# Editing a nanobody against a cupin domain

How do you grip a site made mostly of loops, where exposed backbone and charged side chains sit beside prolines and aromatic rings? A binder has to cover the nonpolar patches while compensating the polar groups it takes out of water.

The target is a cupin type-2 domain-containing protein from a Bacillota bacterium: MSVKHINEMKEVVYNSNGAQAVHKKSMIGPWNGWEDYVMRFFEIEPGGYTPKHQHPWPQYMFVMEGDGLIDWGEQEEKLQFGHSIVVPDNALHQIKNVGDRPLRFICVVPPRGDL

The starting binder is this nanobody, numbered sequentially rather than by an antibody scheme: QVQLVETGGGLVQAGGSLRLSCAASGNIVKVGEMGWYRQAPGKQRELVAAILSYGSTNYADSVQGRFTISRDNAKNAVYLQMNSLTPEDTAVYFCNAFIETYEGVYVVYEYWGQGTQVTVSS

Predicted structure:
Amino acid sequence: MSVKHINEMKEVVYNSNGAQAVHKKSMIGPWNGWEDYVMRFFEIEPGGYTPKHQHPWPQYMFVMEGDGLIDWGEQEEKLQFGHSIVVPDNALHQIKNVGDRPLRFICVVPPRGDL
Amino acid sequence: QVQLVETGGGLVQAGGSLRLSCAASGNIVKVGEMGWYRQAPGKQRELVAAILSYGSTNYADSVQGRFTISRDNAKNAVYLQMNSLTPEDTAVYFCNAFIETYEGVYVVYEYWGQGTQVTVSS
């Protein structure tokens, strides 16, 4: 096991299917010894957003930087440094960057949730 | 609607090989984890092998080294190469996948195939 910088990790970019300007790096998971979870780093550019979606696994998040919103369908909540979020199974949600700097957060899911 | 269709099951002698195939079809946005489960008579369904969208694999201890899972993302297909088969591998094998569809919002569901019989004779 070793220390690796995020710049060494493969980036996936989402710009379609309901997503705009979303960058993901899957940092820790089964391939390096964490069998039950995947820790992902997300960066959403200003004006970007994830799909409005739901899925049958939970996700656990920590906001590192930027100004965002989480849209639950019937209500929205502001996101900024220090917020932790639990998205329960099948909860409708969308993450939006509503600031002028990148929105950065860590997101943990079961391996089946790292699409 | 989304369907998973298995092929490749059948009867084989001990020590032989089979290759199972499963393809997802329908209105698919993205296919996530795919895998194979099996259920022998009188037993609970158990994981055989799973493969994530980015290629990582997981195998049951009982098949490690004998079975190989692979996928073809262009065809939305998953394969199970089964070598060195024993009568203990006799079971109905089920294809499984998590598949995202669009239904006014993006939704991921777990889907199962109908199963294909694998019988290993001594």
């Amino acid at each position: 096991m070793s220390v690796k910088h995020i710049n060494e990790m493969k980036e996936v970019v989402y710009n379609s299917n309901g997503a705009q300007a979303v960058h993901k790096k899957s940092m820790i998971g089964p391939w390096n010894g964490w069998e039950d979870y995947v820790m992902r780093f997300f960066e959403i550019e200003p004006g970007g957003y994830t799909p409005k979606h739901q899925h049958p696994w939970p996700q656990y998040m920590f906001v590192m930087e930027g100004d965002g919103l989480i849209d639950w369908g019937e209500q929205e909540e502001k996101l900024q440094f220090g917020h932790s979020i639990v998205v329960p199974d099948n909860a409708l949600h969308q993450i939006k960057n509503v600031g002028d700097r990148p929105l950065r957060f860590i997101c943990v899911v079961p391996p089946r949730g790292d699409l | 609607q989304v369907q998973l269709v298995e092929t490749g099951g059948g009867l084989v002698q001990a020590g032989g090989s089979l290759r199972l195939s499963c393809a997802a079809s329908g209105n698919i946005v993205k296919v996530g984890e795919m895998g194979w489960y099996r259920q022998a008579p009188g037993k609970q369904r158990e994981l055989v092998a799973a493969i994530l969208s980015y290629g990582s694999t997981n195998y049951a201890d009982s098949v490690q080294g004998r079975f190989t899972i692979s996928r073809d993302n262009a065809k939305n297909a998953v394969y199970l190469q089964m070598n060195s088969l024993t009568p203990e591998d006799t079971a109905v094998y089920f294809c499984n996948a998590f598949i995202e569809t669009y239904e006014g919002v993006y939704v991921v569901y777990e889907y199962w195939g109908q199963g294909t019989q694998v019988t290993v004779s001594s």

Every structure and binding change here is computed, not measured. Each mutant is compared with the parent sequence, meaning the best design so far.

## F98Y

The binder's F98, in CDR3, lies against target P56 and R112. Predicted affinity after F98Y stands above that of the parent sequence, so the edit stays. Tyrosine keeps both contacts. Its hydroxyl may suit the polar surroundings of the arginine, though no new hydrogen bond appears.

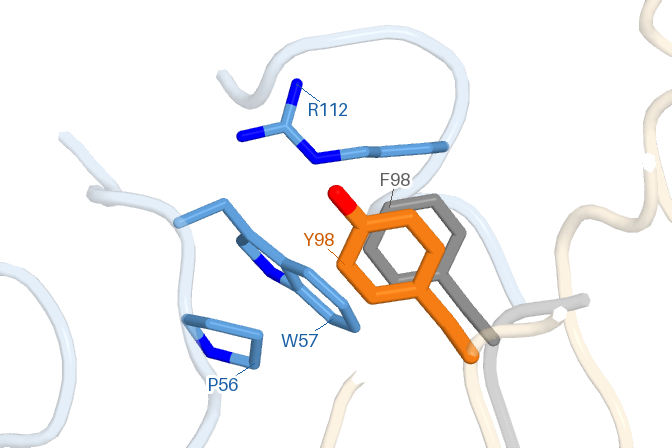
F98Y near target P56, W57 and R112, with the old side chain gray, the new one orange and target residues blue. In every panel, a dashed line is a polar contact in that particular model; the description keeps to bonds found in a majority of the models.

## Y106I/V107D

In CDR3, Y106 contacts target N17, G18, P51 and H53, hydrogen-bonds to the G18 backbone, and pairs its own backbone with target K52 and Q54. Its neighbor V107 touches target Q54. Once Y106I/V107D is made, the binder is expected to grip far more loosely. No reliable pose emerges. Losing the ring or placing a charge beside the backbone pairing could each be responsible.

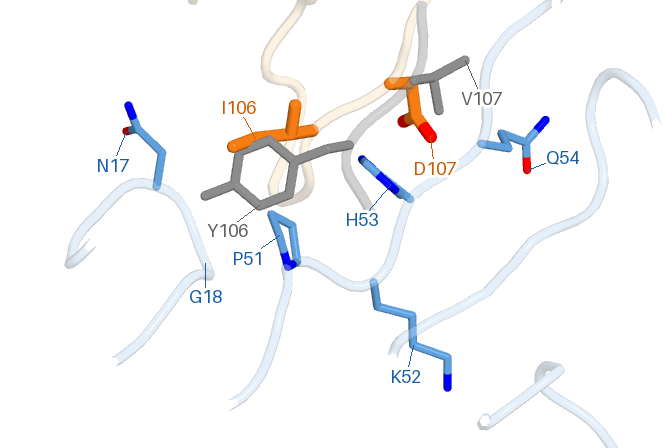
Y106I/V107D laid onto the earlier pose, with target N17, G18 and P51 to Q54.

## E33Y/Y98L/V108I

E33 in CDR1 touches target R112, as does Y98, which also meets target P56. V108 in CDR3 pairs backbones with target Q54 and rests against H55, P56 and W57. On a quick computed pass, E33Y/Y98L/V108I seems to hurt binding badly. The model cannot place this mutant with confidence. All three edits disturb the area around target P56 and R112, and their effects cannot be separated.

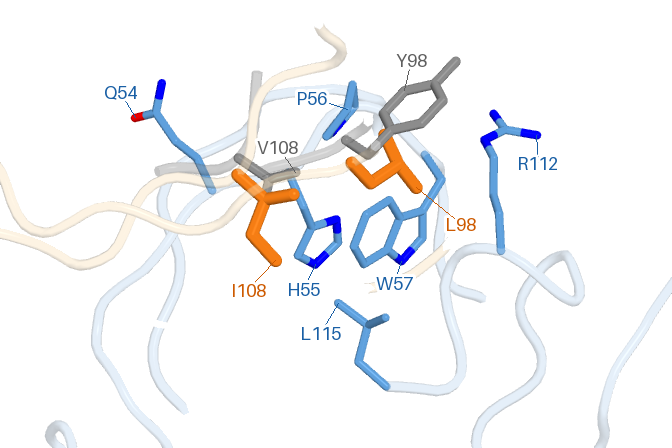
V108I and Y98L near target Q54 to W57 and R112.

## T101I

T101 in CDR3 has no consistent target contact. With the parent sequence as the baseline, T101I raises predicted affinity and is carried forward. Isoleucine makes no steady contact either, so the interface does not explain the gain. An effect on loop shape is one guess.

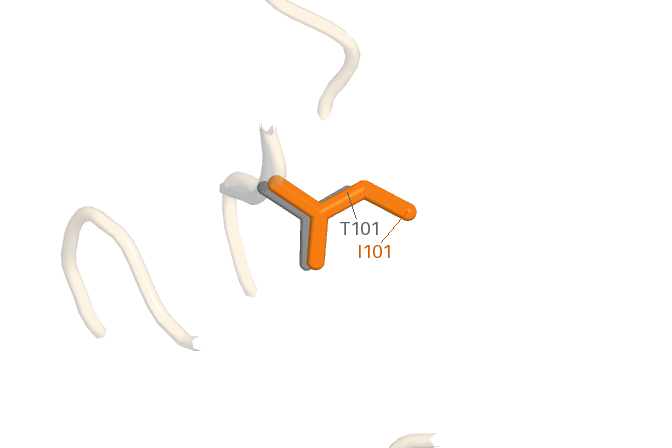
T101I, with no target residue close enough to draw.

## Y98F/Y106H

Y98 sits against target P56 and R112, while Y106 spans target N17, G18, P51 and H53. Once Y98F/Y106H is introduced, the modelled interaction weakens. F98 keeps its contacts, and H106 loses target G18 but hydrogen-bonds to the N17 backbone. Undoing the helpful F98Y could account for the drop without any cost from histidine.

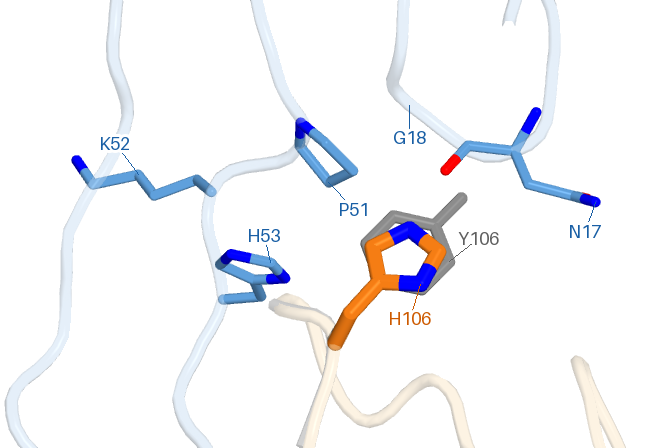
Y106H beside target N17, G18, P51, K52 and H53.

## K30F/Y98W

K30 in CDR1 leans on target L115, and Y98 bridges target P56 and R112. Computed affinity after K30F/Y98W falls below that of the parent sequence. F30 still reaches L115, but W98 keeps only P56. The larger ring may fit poorly beside the arginine, although K30F could contribute too.

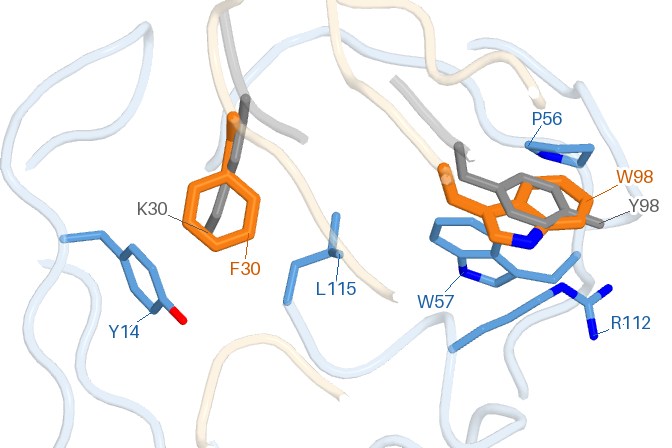
Y98W and K30F near target Y14, P56, W57, R112 and L115.

## Y106F

This edit removes just the hydroxyl from Y106, which lies across target N17, G18, P51 and H53. With Y106F made, the binder should, by prediction, hold on about as tightly as before, and the parent sequence stays. Phenylalanine preserves those contacts and the backbone pairing, suggesting that the hydroxyl adds little.

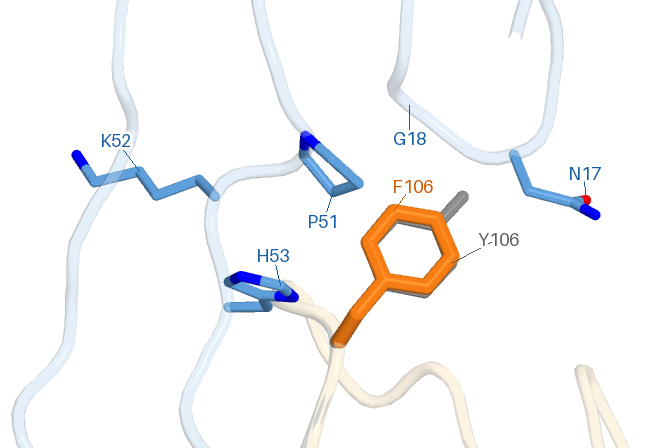
Y106F beside target N17, G18, P51, K52 and H53.

## K30I/S53K

K30 contacts target L115, while S53 in CDR2 only grazes target D114 and L115. At a first look, K30I/S53K is predicted to help binding, and both edits are kept. I30 and K53 now both rest against L115. Isoleucine and the hydrocarbon part of lysine plausibly cover that leucine better, but neither edit can claim the gain alone.

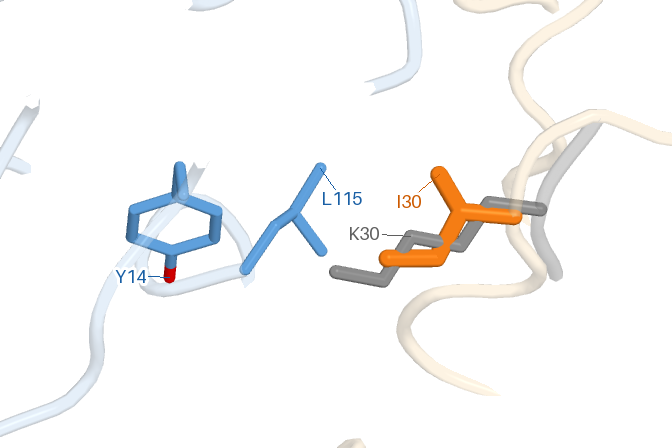
K30I near target Y14 and L115.

## G32A/L52S/Y106I

G32 in CDR1 brushes target L115, L52 in CDR2 contacts target P111 and R112, and Y106 covers the target's N17 and H53 patch. Against the parent sequence, G32A/L52S/Y106I sharply lowers predicted affinity. The pose becomes uncertain, as it did with the earlier mutant containing Y106I. That casts suspicion on losing the ring, though shrinking L52 or adding a methyl at 32 may also matter.

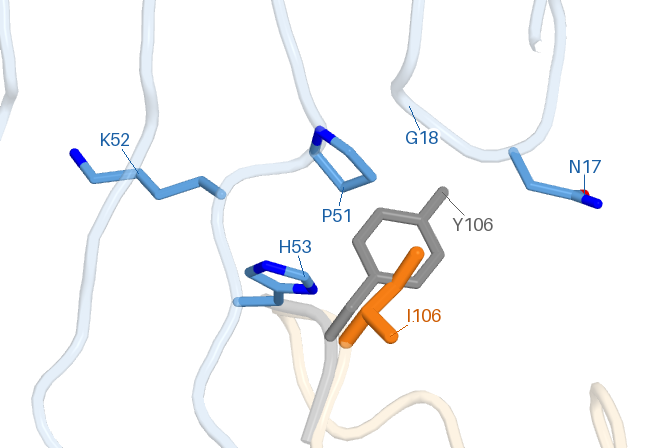
Y106I beside target N17, G18, P51, K52 and H53.

## E33D/L52I

E33 and L52 both touch target R112, and L52 also meets target P111. Once E33D/L52I is introduced, the computed interaction weakens greatly. D33 still contacts R112, but I52 only skims P111. The binder's K53 and Y54 lose their packing against target L115, while Y106 gains a hydrogen bond to the target's N17 backbone. These conservative swaps may shift how CDR2 sits.

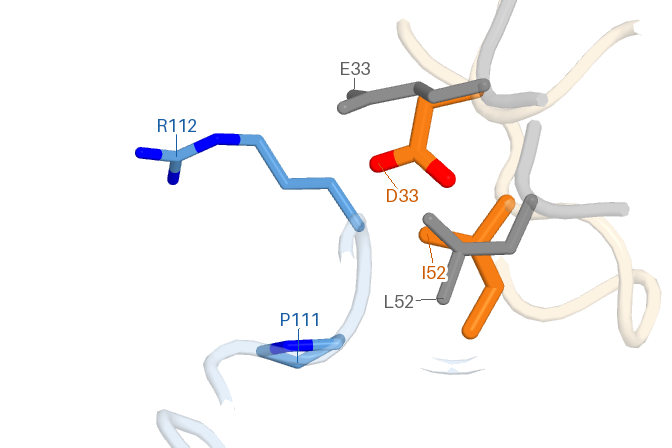
L52I and E33D near target P111 and R112.

## K53H

The binder's K53 lies along target L115. Predicted affinity after K53H is lower than that of the parent sequence. Histidine loses L115 and makes only slight contact with target D114. It probably lacks the reach and flexibility that let lysine cover the leucine.

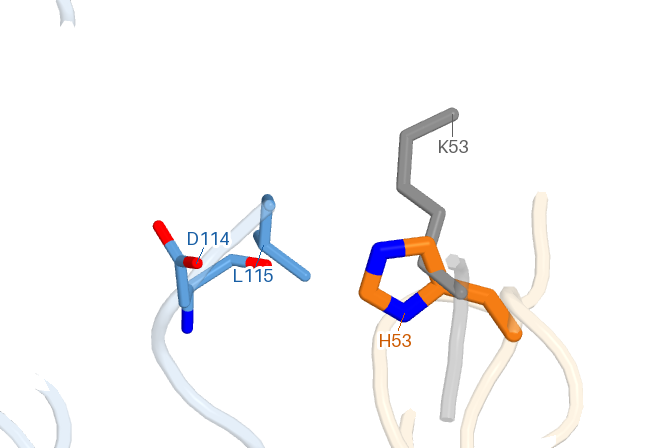
K53H near target D114 and L115.

## Y54I/Y106H/V107I

Y54 in CDR2 hydrogen-bonds to target K24 and the L115 backbone, and lies against D114 and L115. Y106 covers the target's N17 and H53 patch, and V107 touches target Q54. With Y54I/Y106H/V107I, the binder is expected to grip more loosely. I54 trades all of tyrosine's contacts for target W31, H106 again loses target G18, and I107 keeps target Q54. The binder's K53 and V105 also lose target L115 and K52, respectively. The missing Y54 hydrogen bonds are a plausible cause among several.

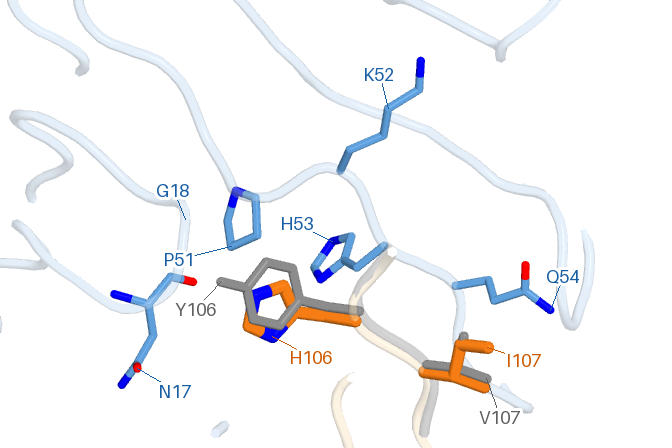
Y106H and V107I beside target N17, G18 and P51 to Q54.

## V108R

V108 pairs its backbone with target Q54 and nestles against H55, P56 and W57. A quick computed pass has V108R hurting binding severely, with no trustworthy pose. A long, charged side chain is probably hard to accommodate among these rings and may disrupt the backbone pairing.

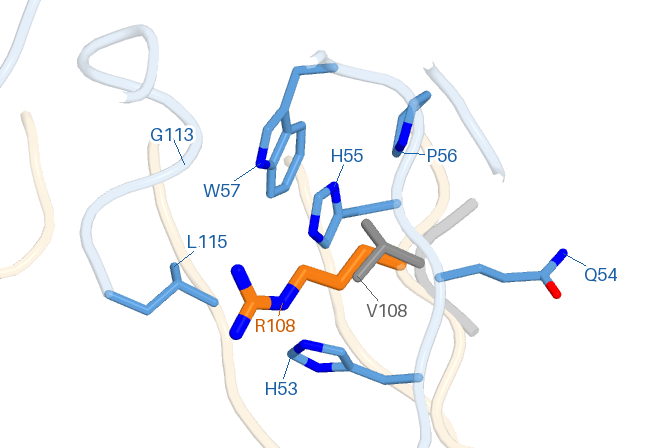
V108R near target H53 to W57, G113 and L115.

## V107L

V107 touches only target Q54. Taking the parent sequence as the baseline, V107L lowers predicted affinity. Leucine keeps that contact, so the contacts leave the loss unexplained. Valine's branching near the backbone may favor the extended shape its neighbors use to pair with the target.

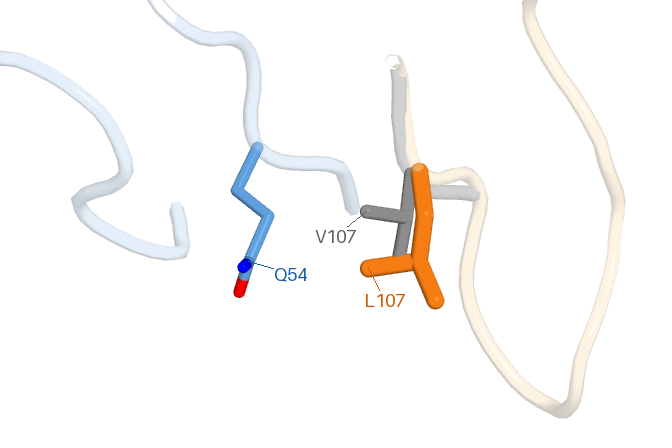
V107L beside target Q54.

## Y54D

The binder's Y54 links target K24, D114 and L115. Once Y54D is introduced, the modelled interaction weakens. Aspartate makes no lasting contact, and the binder's K53 slips off L115. The new side chain is probably too short to replace tyrosine's hydrogen bonds, and target D114 may repel it.

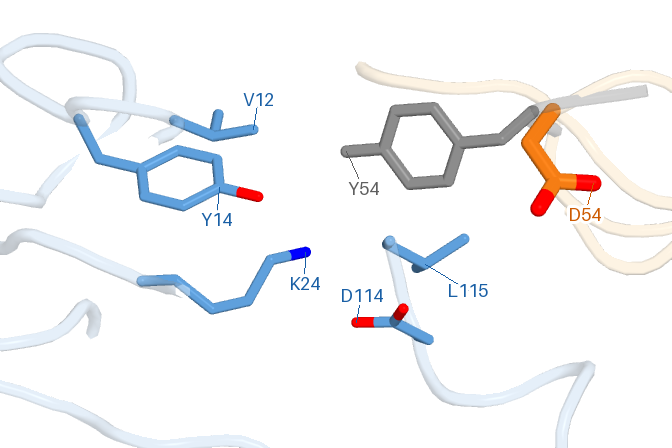
Y54D near target V12, Y14, K24, D114 and L115.

## L52G/Y106H/V107R

L52 contacts target P111 and R112, Y106 covers the target's N17 and H53 patch, and V107 touches target Q54. Computed affinity after L52G/Y106H/V107R stands far below that of the parent sequence. G52 loses both contacts, H106 loses target G18, and V105 leaves target K52. New hydrogen bonds from R107 to target Q54 and from H106 to the N17 backbone evidently do not compensate. Leaving P111 uncovered may be part of the cost.

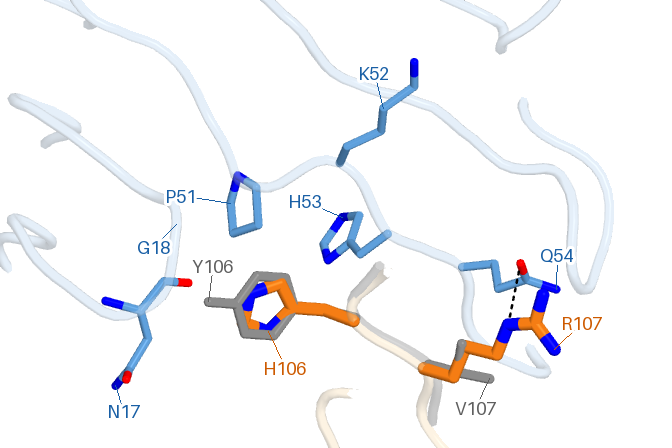
Y106H and V107R beside target N17, G18 and P51 to Q54.

## V31I/L52R/S56T

V31 in CDR1 and S56 in CDR2 have no regular target contacts, while L52 meets target P111 and R112. Once V31I/L52R/S56T is made, the binder is predicted to grip more tightly, and all three edits are kept. R52 holds P111 but not R112, T56 reaches target P30, and I31 still has no steady partner. The binder's Y54 gains a hydrogen bond to target Y14, while V105 loses target K52. Better seating of CDR2 could explain the gain, but no edit is isolated.

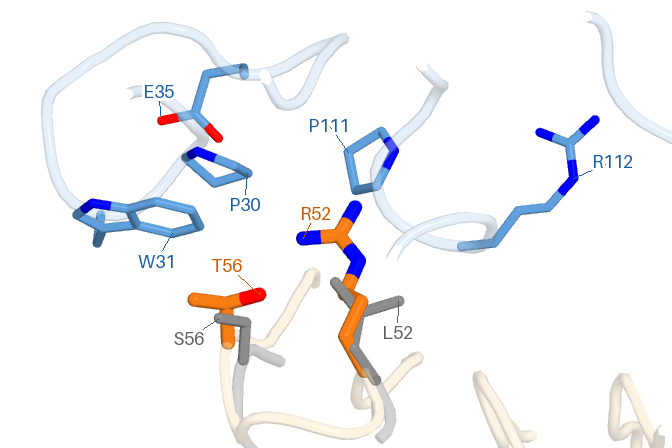
L52R and S56T near target P30, W31, E35, P111 and R112.

## What this target wants from a binder

The best design carries K30I/V31I/L52R/S53K/S56T/F98Y/T101I. It has a confidently modelled interface and is predicted to bind far better than the start.

Its sequence is: QVQLVETGGGLVQAGGSLRLSCAASGNIVIIGEMGWYRQAPGKQRELVAAIRKYGTTNYADSVQGRFTISRDNAKNAVYLQMNSLTPEDTAVYFCNAYIEIYEGVYVVYEYWGQGTQVTVSS

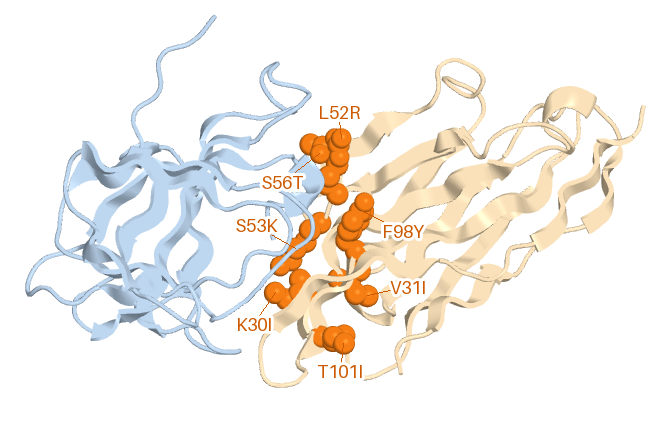
The final complex, with the target pale blue, the binder pale orange and the changed side chains as orange spheres.

In CDR3, the predictions favor preserving the backbone pairing with target K52 and Q54. That stretch does best with tyrosine or phenylalanine at binder position 106 and compact valines at 107 and 108. They also favor tyrosine at 98, between target P56 and R112, and isoleucine at 101 for reasons the contacts do not reveal.

In CDR1 and CDR2, the predictions favor covering target L115 with I30 and K53, and keeping Y54 to hydrogen-bond with target Y14, K24 and the L115 backbone. Binder position 52 appears to need enough reach to cover target P111, as leucine and arginine have, while E33 stays against target R112.

The predictions argue against arginine at 108, leucine at 107, histidine at 53 and aspartate at 54. Isoleucine at 106 and small residues at 52 are also suspect, although they appear only alongside other edits.